The target is a YlxQ family RNA-binding protein from Staphylococcus, possibly a single domain of it, and the starting design is a 93-residue minibinder. All structures and binding effects described here come from computation rather than experiment.

Target sequence: MKQPLLNFLGLAMRAGKVKSGESVILTEIKKQRLYLVLIASDASENTIKTLTNKCKSYHIPYRLISNRYELGEAVGKEARVNIGITDQGFAKKLISMIDE

Starting design: SKRARRLLFEVEKAINNGAAEDVVNELLDLMGKLEKGRISAKKFKKEVRKLAKELKALLVKKFGKGSKEYKKYKAKVDEVVRILVAEGDAKSN

Predicted structure:
Amino acid sequence: MKQPLLNFLGLAMRAGKVKSGESVILTEIKKQRLYLVLIASDASENTIKTLTNKCKSYHIPYRLISNRYELGEAVGKEARVNIGITDQGFAKKLISMIDE
Amino acid sequence: SKRARRLLFEVEKAINNGAAEDVVNELLDLMGKLEKGRISAKKFKKEVRKLAKELKALLVKKFGKGSKEYKKYKAKVDEVVRILVAEGDAKSN
């Protein structure tokens, strides 16, 4: 269950449909270019607060999932605490997988 | 290295914001690349020093230059650099 989710996130990365980095994610939220924000469950309280508040303000879905190492691996990095999905189709499928 | 990772997370927790998390994650990326032979020792050391400088700048912003907290966490960042440079040197041999 968890592994299929991370595999699909990797597919979104290979298709060029993800962004990461707090400054980048905040910018893309403001520009309405994200359809989903994934936040590692081990992110700091301040990161979680900042990202969730911004997502709420701009009506962008977000999910707290996994940890920084699993999210990093899925997108070809060592660790990541934030991932933005730039494609509606990928975002809808990811949300469906997370919520099932 | 376990010790370098532990020191990085101590510094990250002390700063407690997304900018620190981004810099720590970039350092973790470099460590992984060195372990996998996907970065030269020379480039690795250069990037480590660059990111350490960024992390120290965040410490100054958070605690103020000259504070006890800054001195404490700067020492931890300096130790991380020492450990990682030594690892880079070992790979070049």

From the binder's first helix, Phe9 rests against target Arg68 and Tyr69, and Glu12 forms a salt bridge with Arg68. Binder Asn16, in a loop, and Gly18, opening the second helix, make backbone hydrogen bonds to target Asn46 and Thr47, respectively. Further along that helix, Glu21, Asp22, Asn25 and Asp29 face the target around Gly21, Ser44, Arg68 and the loop from Lys77 to Val81. Each candidate carries binder mutations made on the incumbent, the best design so far, and is compared with it.

## Candidate 1: Phe9Leu + Ala19Gly

Phe9 lies against target Arg68 and Tyr69, while Ala19 grazes target Glu22. The pair is predicted to be tolerated, with no clear change, and the starting design stays. Leu9 makes only faint contact, suggesting that the ring's packing contributes little.

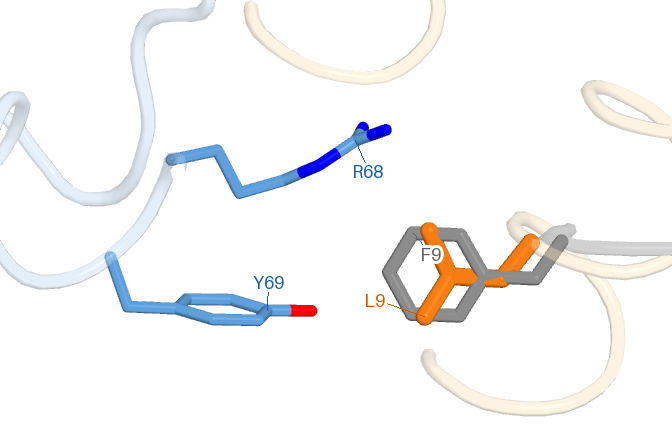
Phe9Leu beside target Arg68 and Tyr69, with the old side chain gray, the new one orange and target residues blue. Only one of the repeated predictions is pictured each time, with dashes for its possible hydrogen bonds; only those that persist from model to model count as bonds in the text.

## Candidate 2: Asn16Ile + Asp29Gln

Asn16 bonds through its backbone to target Asn46. Asp29 contacts target Lys77, hydrogen-bonds to the Glu78 backbone and pairs with Arg80. Computed binding goes down sharply. No reliable pose emerges, and the mutations' effects cannot be separated.

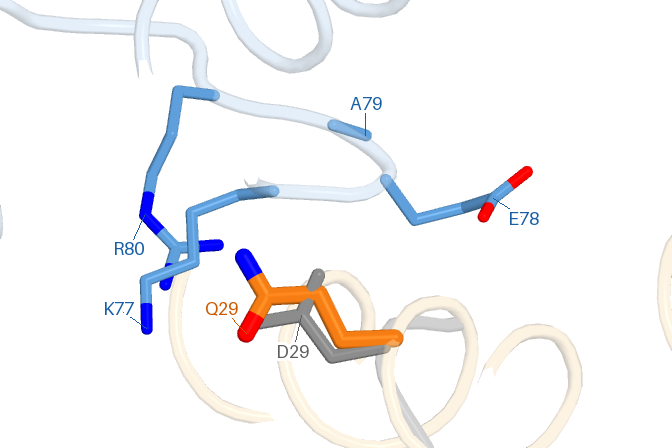
Asp29Gln, overlaid on the earlier design's pose, with target Lys77, Glu78, Ala79 and Arg80.

## Candidate 3: Asn25Asp

Asn25 hydrogen-bonds to target Arg68 and touches Ala79. The candidate is predicted to bind much more tightly and becomes the incumbent. Asp25 forms a salt bridge with Arg68, contacts Ala79 and Arg80, and hydrogen-bonds to the Val81 backbone. A negative charge with almost the same shape probably suits this arginine-flanked site.

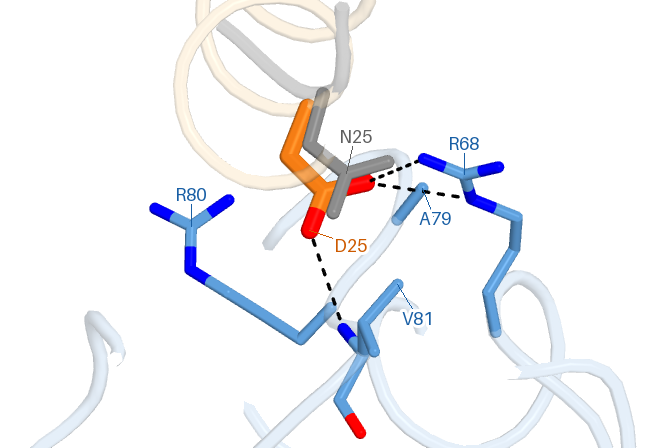
Asn25Asp among target Arg68, Ala79, Arg80 and Val81.

## Candidate 4: Phe9Tyr

In the new incumbent, Phe9 only brushes target Arg68 and Tyr69. Adding a hydroxyl is inferior by the score. Tyr9 packs against Tyr69 and hydrogen-bonds to it, so the contacts do not explain the decline.

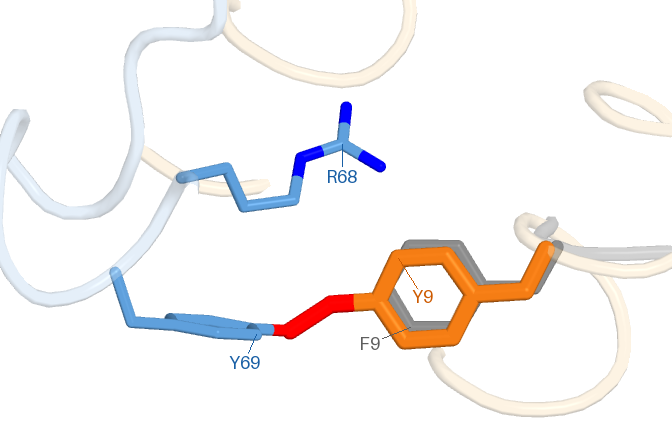
Phe9Tyr next to target Arg68 and Tyr69.

## Candidate 5: Asp29Gln

This mutation, now alone, replaces the residue that contacts target Lys77, Glu78 and Arg80. The design is predicted to bind more weakly. Gln29 keeps the Lys77 and Glu78 contacts but loses the Arg80 salt bridge. Arg80 pairs with binder Glu26 instead and no longer packs against Asp25, apparently a poor substitute for an acid at position 29.

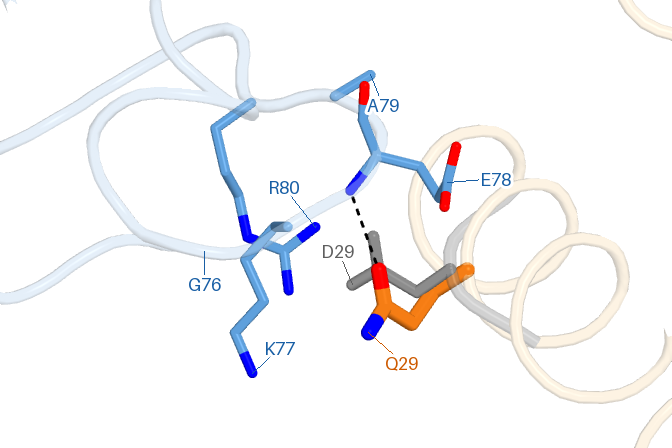
Asp29Gln along the target stretch from Gly76 to Arg80.

## Candidate 6: Asp25Tyr

Asp25 links target Arg68 with Ala79, Arg80 and Val81. Its replacement is predicted to be severely damaging. The binder has no dependable placement, plausibly because a bulky, neutral ring cannot serve a site that favors a compact acid.

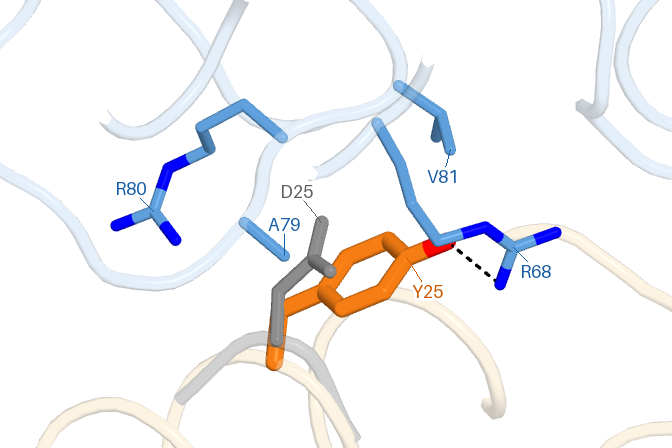
Asp25Tyr with target Arg68, Ala79, Arg80 and Val81.

## Candidate 7: Asp22Met + Asp29Trp

Asp22 sits against target Gly21 and Glu22, hydrogen-bonding to the Glu22 backbone and Asn82, while Asp29 pairs with Arg80. The candidate is far inferior by the score. Its pose is uncertain, and either hydrophobic replacement could be responsible, since each removes a polar anchor.

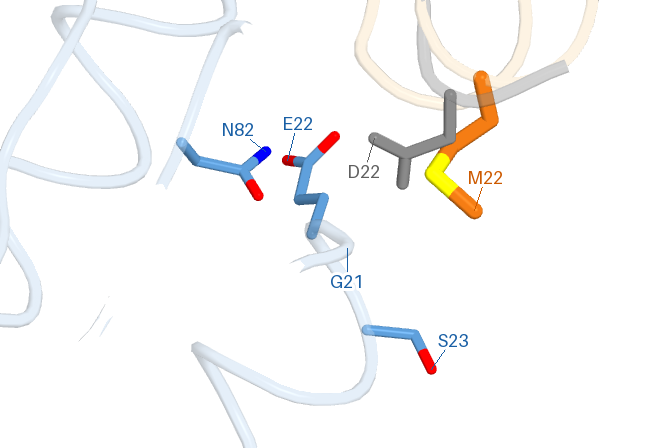
Asp22Met near target Gly21, Glu22, Ser23 and Asn82.

## Candidate 8: Asn16Thr

Asn16 reaches target Asn46 through a backbone hydrogen bond. With threonine, computed binding goes down. The bond survives, so the cause may instead be that a β-branched residue fits the loop's shape poorly, which could also apply to the earlier isoleucine.

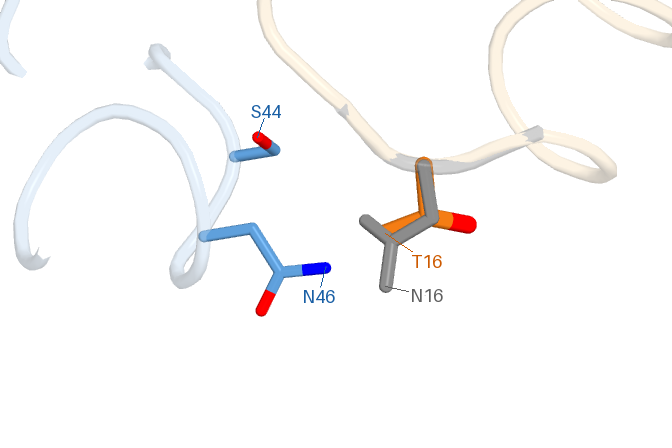
Asn16Thr beside target Ser44 and Asn46.

## Candidate 9: Asp29Pro

Asp29 holds target Lys77, Glu78 and Arg80 from within the second helix. Much weaker binding is predicted with proline. No trustworthy pose is found; proline removes the charge, as glutamine did, and probably distorts the helix too.

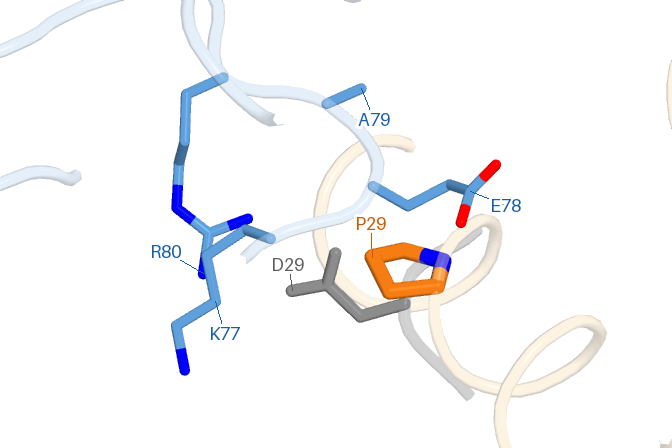
Asp29Pro, superimposed on the earlier design's pose, with target Lys77, Glu78, Ala79 and Arg80.

## Candidate 10: Glu21Asp + Asp22Phe

Glu21 hydrogen-bonds to target Ser44 and Thr47 and packs against Ser44 and Val81. Asp22 engages target Gly21, Glu22 and Asn82. Together the mutations are predicted to be highly damaging. Asp21 preserves the hydrogen bonds and binder Asn16 gains contacts, but Phe22 finds no stable partner and Asp29 leaves target Lys77. Losing the bonds at position 22 is a likely cause.

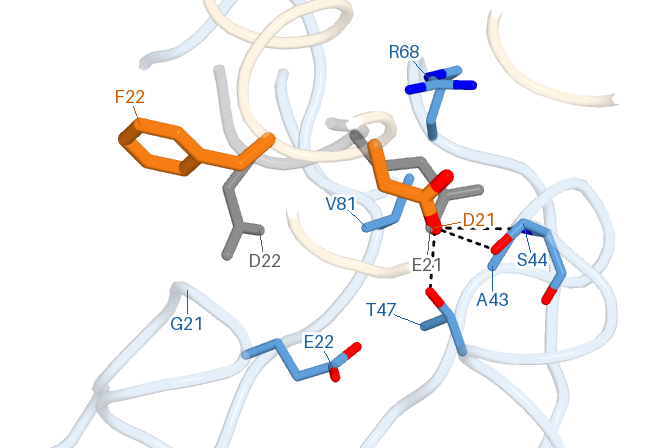
Glu21Asp + Asp22Phe with target Gly21, Glu22, Ser44, Thr47 and Val81.

## Candidate 11: Glu21Asp

The acid facing target Ser44, Thr47 and Val81 is shortened, this time with Asp22 intact. Computed binding goes up, and the mutation is carried forward. Asp21 retains the Ser44 and Thr47 bonds, gives up Val81 and adds a backbone hydrogen bond to Arg68. Binder Asn16 now packs against target Asn46 and bonds to the Glu45 and Asn46 backbones. The shorter side chain may let the loop settle closer, and the comparison implicates Phe22 in the previous loss.

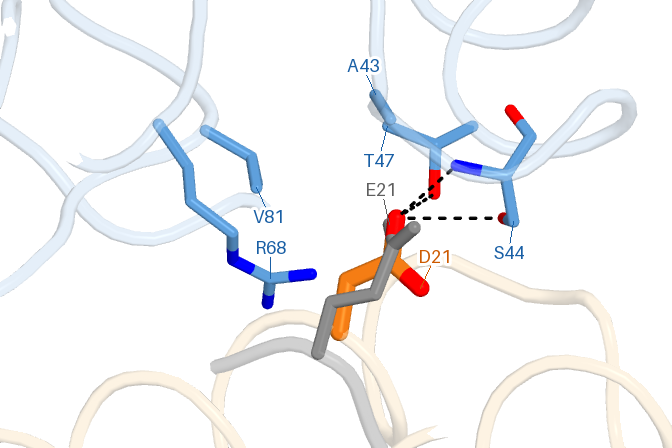
Glu21Asp among target Ala43, Ser44, Thr47, Arg68 and Val81.

## Candidate 12: Asn16Glu + Asn17Ser

Asn16 bonds to target Glu45 and Asn46, whereas Asn17 skims Ser44, Asn46 and Thr47. The candidate is predicted to bind far more weakly. Glu16 keeps only the backbone bond to Asn46 and brings its negative charge near target Glu45. Repulsion and lost hydrogen bonds are plausible causes, though the still peripheral Ser17 may contribute.

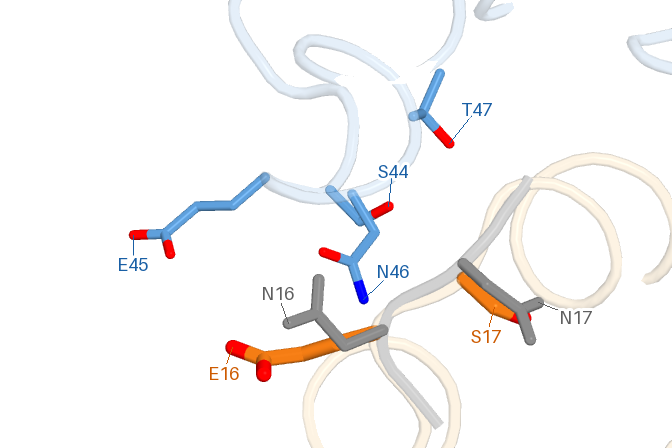
Asn16Glu + Asn17Ser facing target Ser44, Glu45, Asn46 and Thr47.

## Candidate 13: Asn17Ser + Val24Tyr

Both original residues are marginal, Asn17 near target Ser44, Asn46 and Thr47, and Val24 near Arg68. Computed binding goes down steeply. Tyr24 packs against Arg68 and hydrogen-bonds to Tyr69. Arg68 gains a salt bridge with binder Asp21 but loses Phe9 and Glu12. The ring may displace this arginine, although Ser17, shared with the previous candidate, remains suspect.

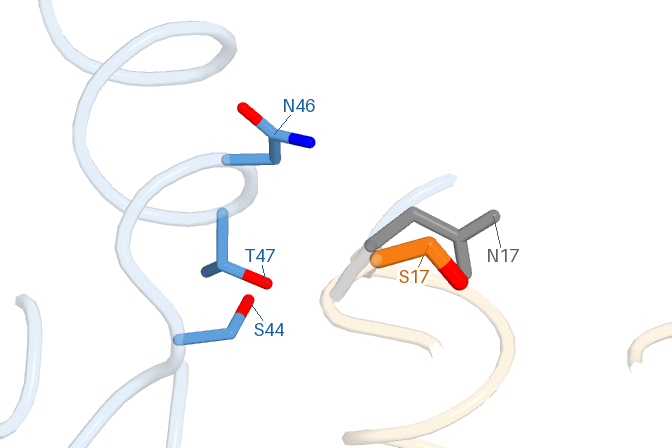
Asn17Ser near target Ser44, Asn46 and Thr47.

## Candidate 14: Asp25Arg + Leu28Glu

Asp25 pairs with target Arg68, and Leu28 lies against Tyr69 and Ala79. By the score, the result is greatly inferior. No credible pose remains. Arg25 would put a positive charge between target arginines and Glu28 would put an acid on a nonpolar patch, so either could be at fault.

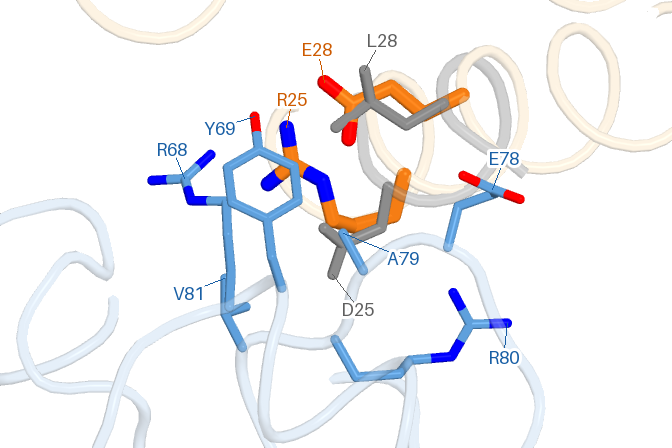
Asp25Arg + Leu28Glu with target Arg68, Tyr69 and Glu78 through Val81.

## Candidate 15: Arg5Lys + Ala19Pro

Arg5, in the first helix, scarcely reaches target Tyr69, and Ala19 is similarly marginal at target Glu22. The pair is predicted to be advantageous and joins the incumbent. Both new residues stay peripheral, so contacts do not explain the gain. Proline often suits a helix's first turn and may stiffen this one, but neither mutation is tested alone.

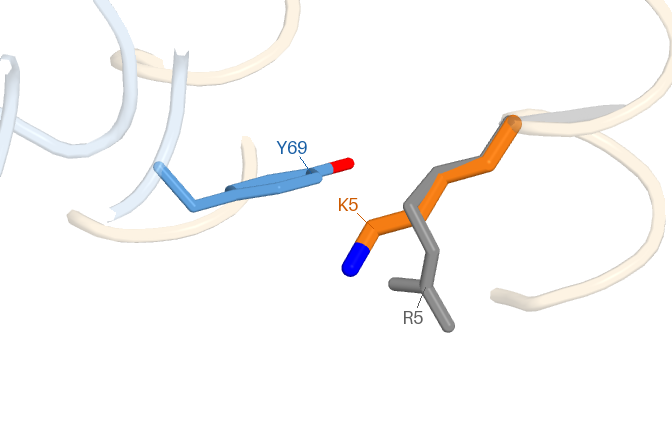
Arg5Lys near target Tyr69.

## Candidate 16: Val24Ile + Leu28Gln

Val24 lightly touches target Arg68, while Leu28 packs against Arg68, Tyr69 and Ala79. Weaker binding is predicted. Ile24 remains marginal; Gln28 hydrogen-bonds to Tyr69 but loses Arg68 and Ala79, and binder Asp29 loses a bond to the Ala79 backbone. Reduced nonpolar packing is the likelier cause, though it is not isolated.

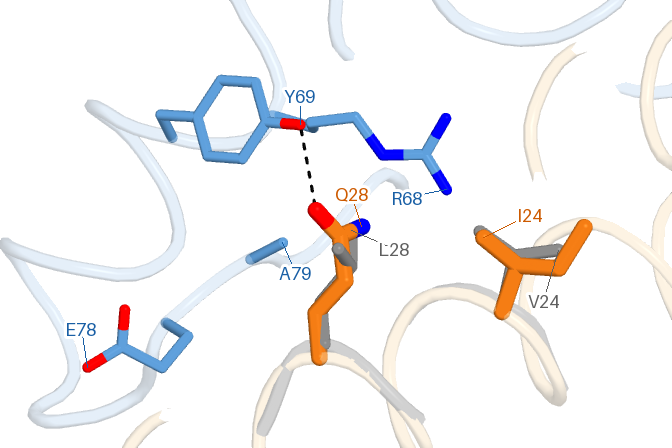
Val24Ile + Leu28Gln with target Arg68, Tyr69, Glu78 and Ala79.

## Candidate 17: Asp21Ile

Asp21 hydrogen-bonds to target Ser44, Thr47 and Arg68. Isoleucine is predicted to be very damaging. The pose becomes unreliable, probably because a hydrocarbon side chain cannot accept the hydrogen bonds that both aspartate and glutamate take from Ser44 and Thr47.

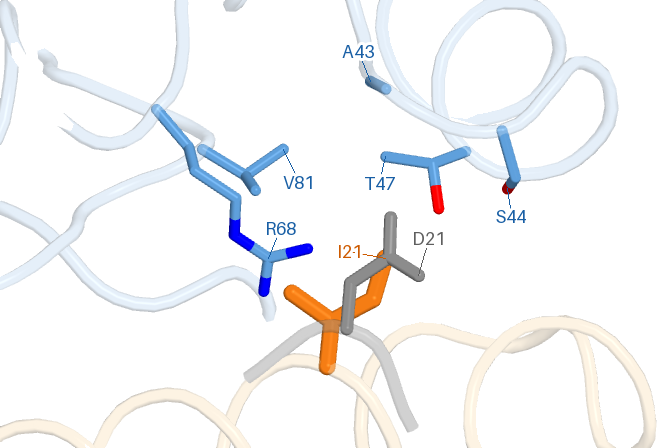
Asp21Ile among target Ala43, Ser44, Thr47, Arg68 and Val81.

## Candidate 18: Asp22Glu + Leu28Met

Asp22 contacts target Gly21, Glu22 and Asn82, and Leu28 covers Arg68, Tyr69 and Ala79. Computed binding goes down substantially. Binder Glu22 keeps only the bond to the backbone of target Glu22, Met28 packs only against Ala79, and Asp21 loses its bond to Arg68. Shape appears to matter even when chemistry is conserved, though the blame cannot be divided.

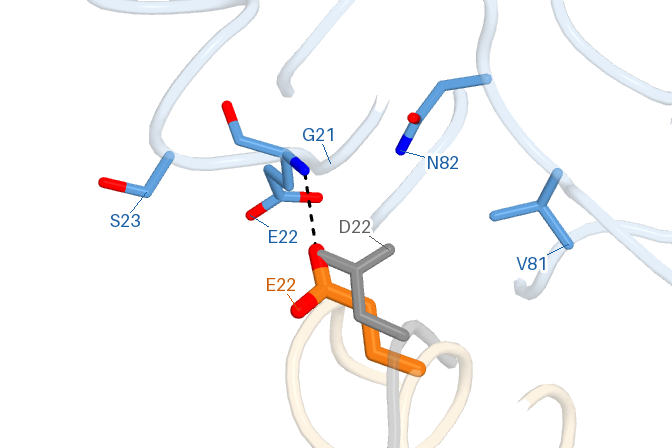
Asp22Glu beside target Gly21, Glu22, Ser23, Val81 and Asn82.

## The final design and the target's preferences

The best design is candidate 15, which carries Arg5Lys + Ala19Pro + Glu21Asp + Asn25Asp. It is predicted to bind much more tightly than the starting design, with a confidently modelled interface.

Final design: SKRAKRLLFEVEKAINNGPADDVVDELLDLMGKLEKGRISAKKFKKEVRKLAKELKALLVKKFGKGSKEYKKYKAKVDEVVRILVAEGDAKSN

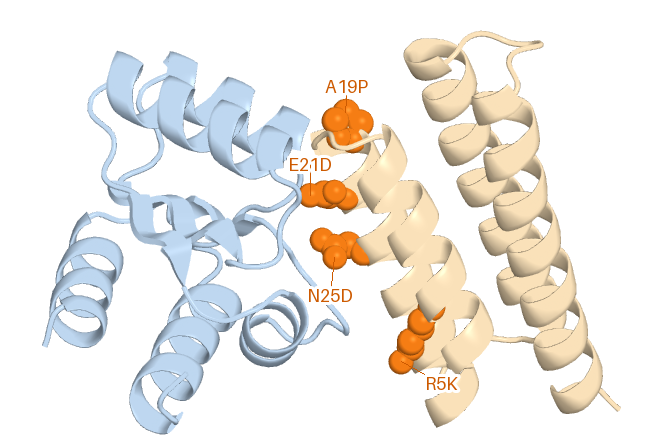
The final complex, with the target pale blue, the binder pale orange and side chains that differ from the start as orange spheres.

The predictions favor a row of short acids along the binder's second helix. Asp21 serves target Ser44 and Thr47, Asp22 the target's Glu22 backbone and Asn82, Asp25 its Arg68 and Val81 backbone, and Asp29 its Arg80 and neighboring loop. Asn16 suits the Glu45 and Asn46 backbones, and Leu28 appears to supply the nonpolar fit against Tyr69 and Ala79. Phe9, Glu12 and Gly18 complete the interface, although the last two are never varied. Lys5 and Pro19 are favored as a pair.

The predictions disfavor bulky or hydrophobic replacements for the aspartates, loss of charge at positions 25 and 29, proline at 29, and threonine at 16. Combined mutations also caution against an acid near target Glu45, a base between the target's arginines, and a large ring at position 24. An added hydrogen bond to target Tyr69, whether from position 9, 24 or 28, accompanies weaker predicted binding each time.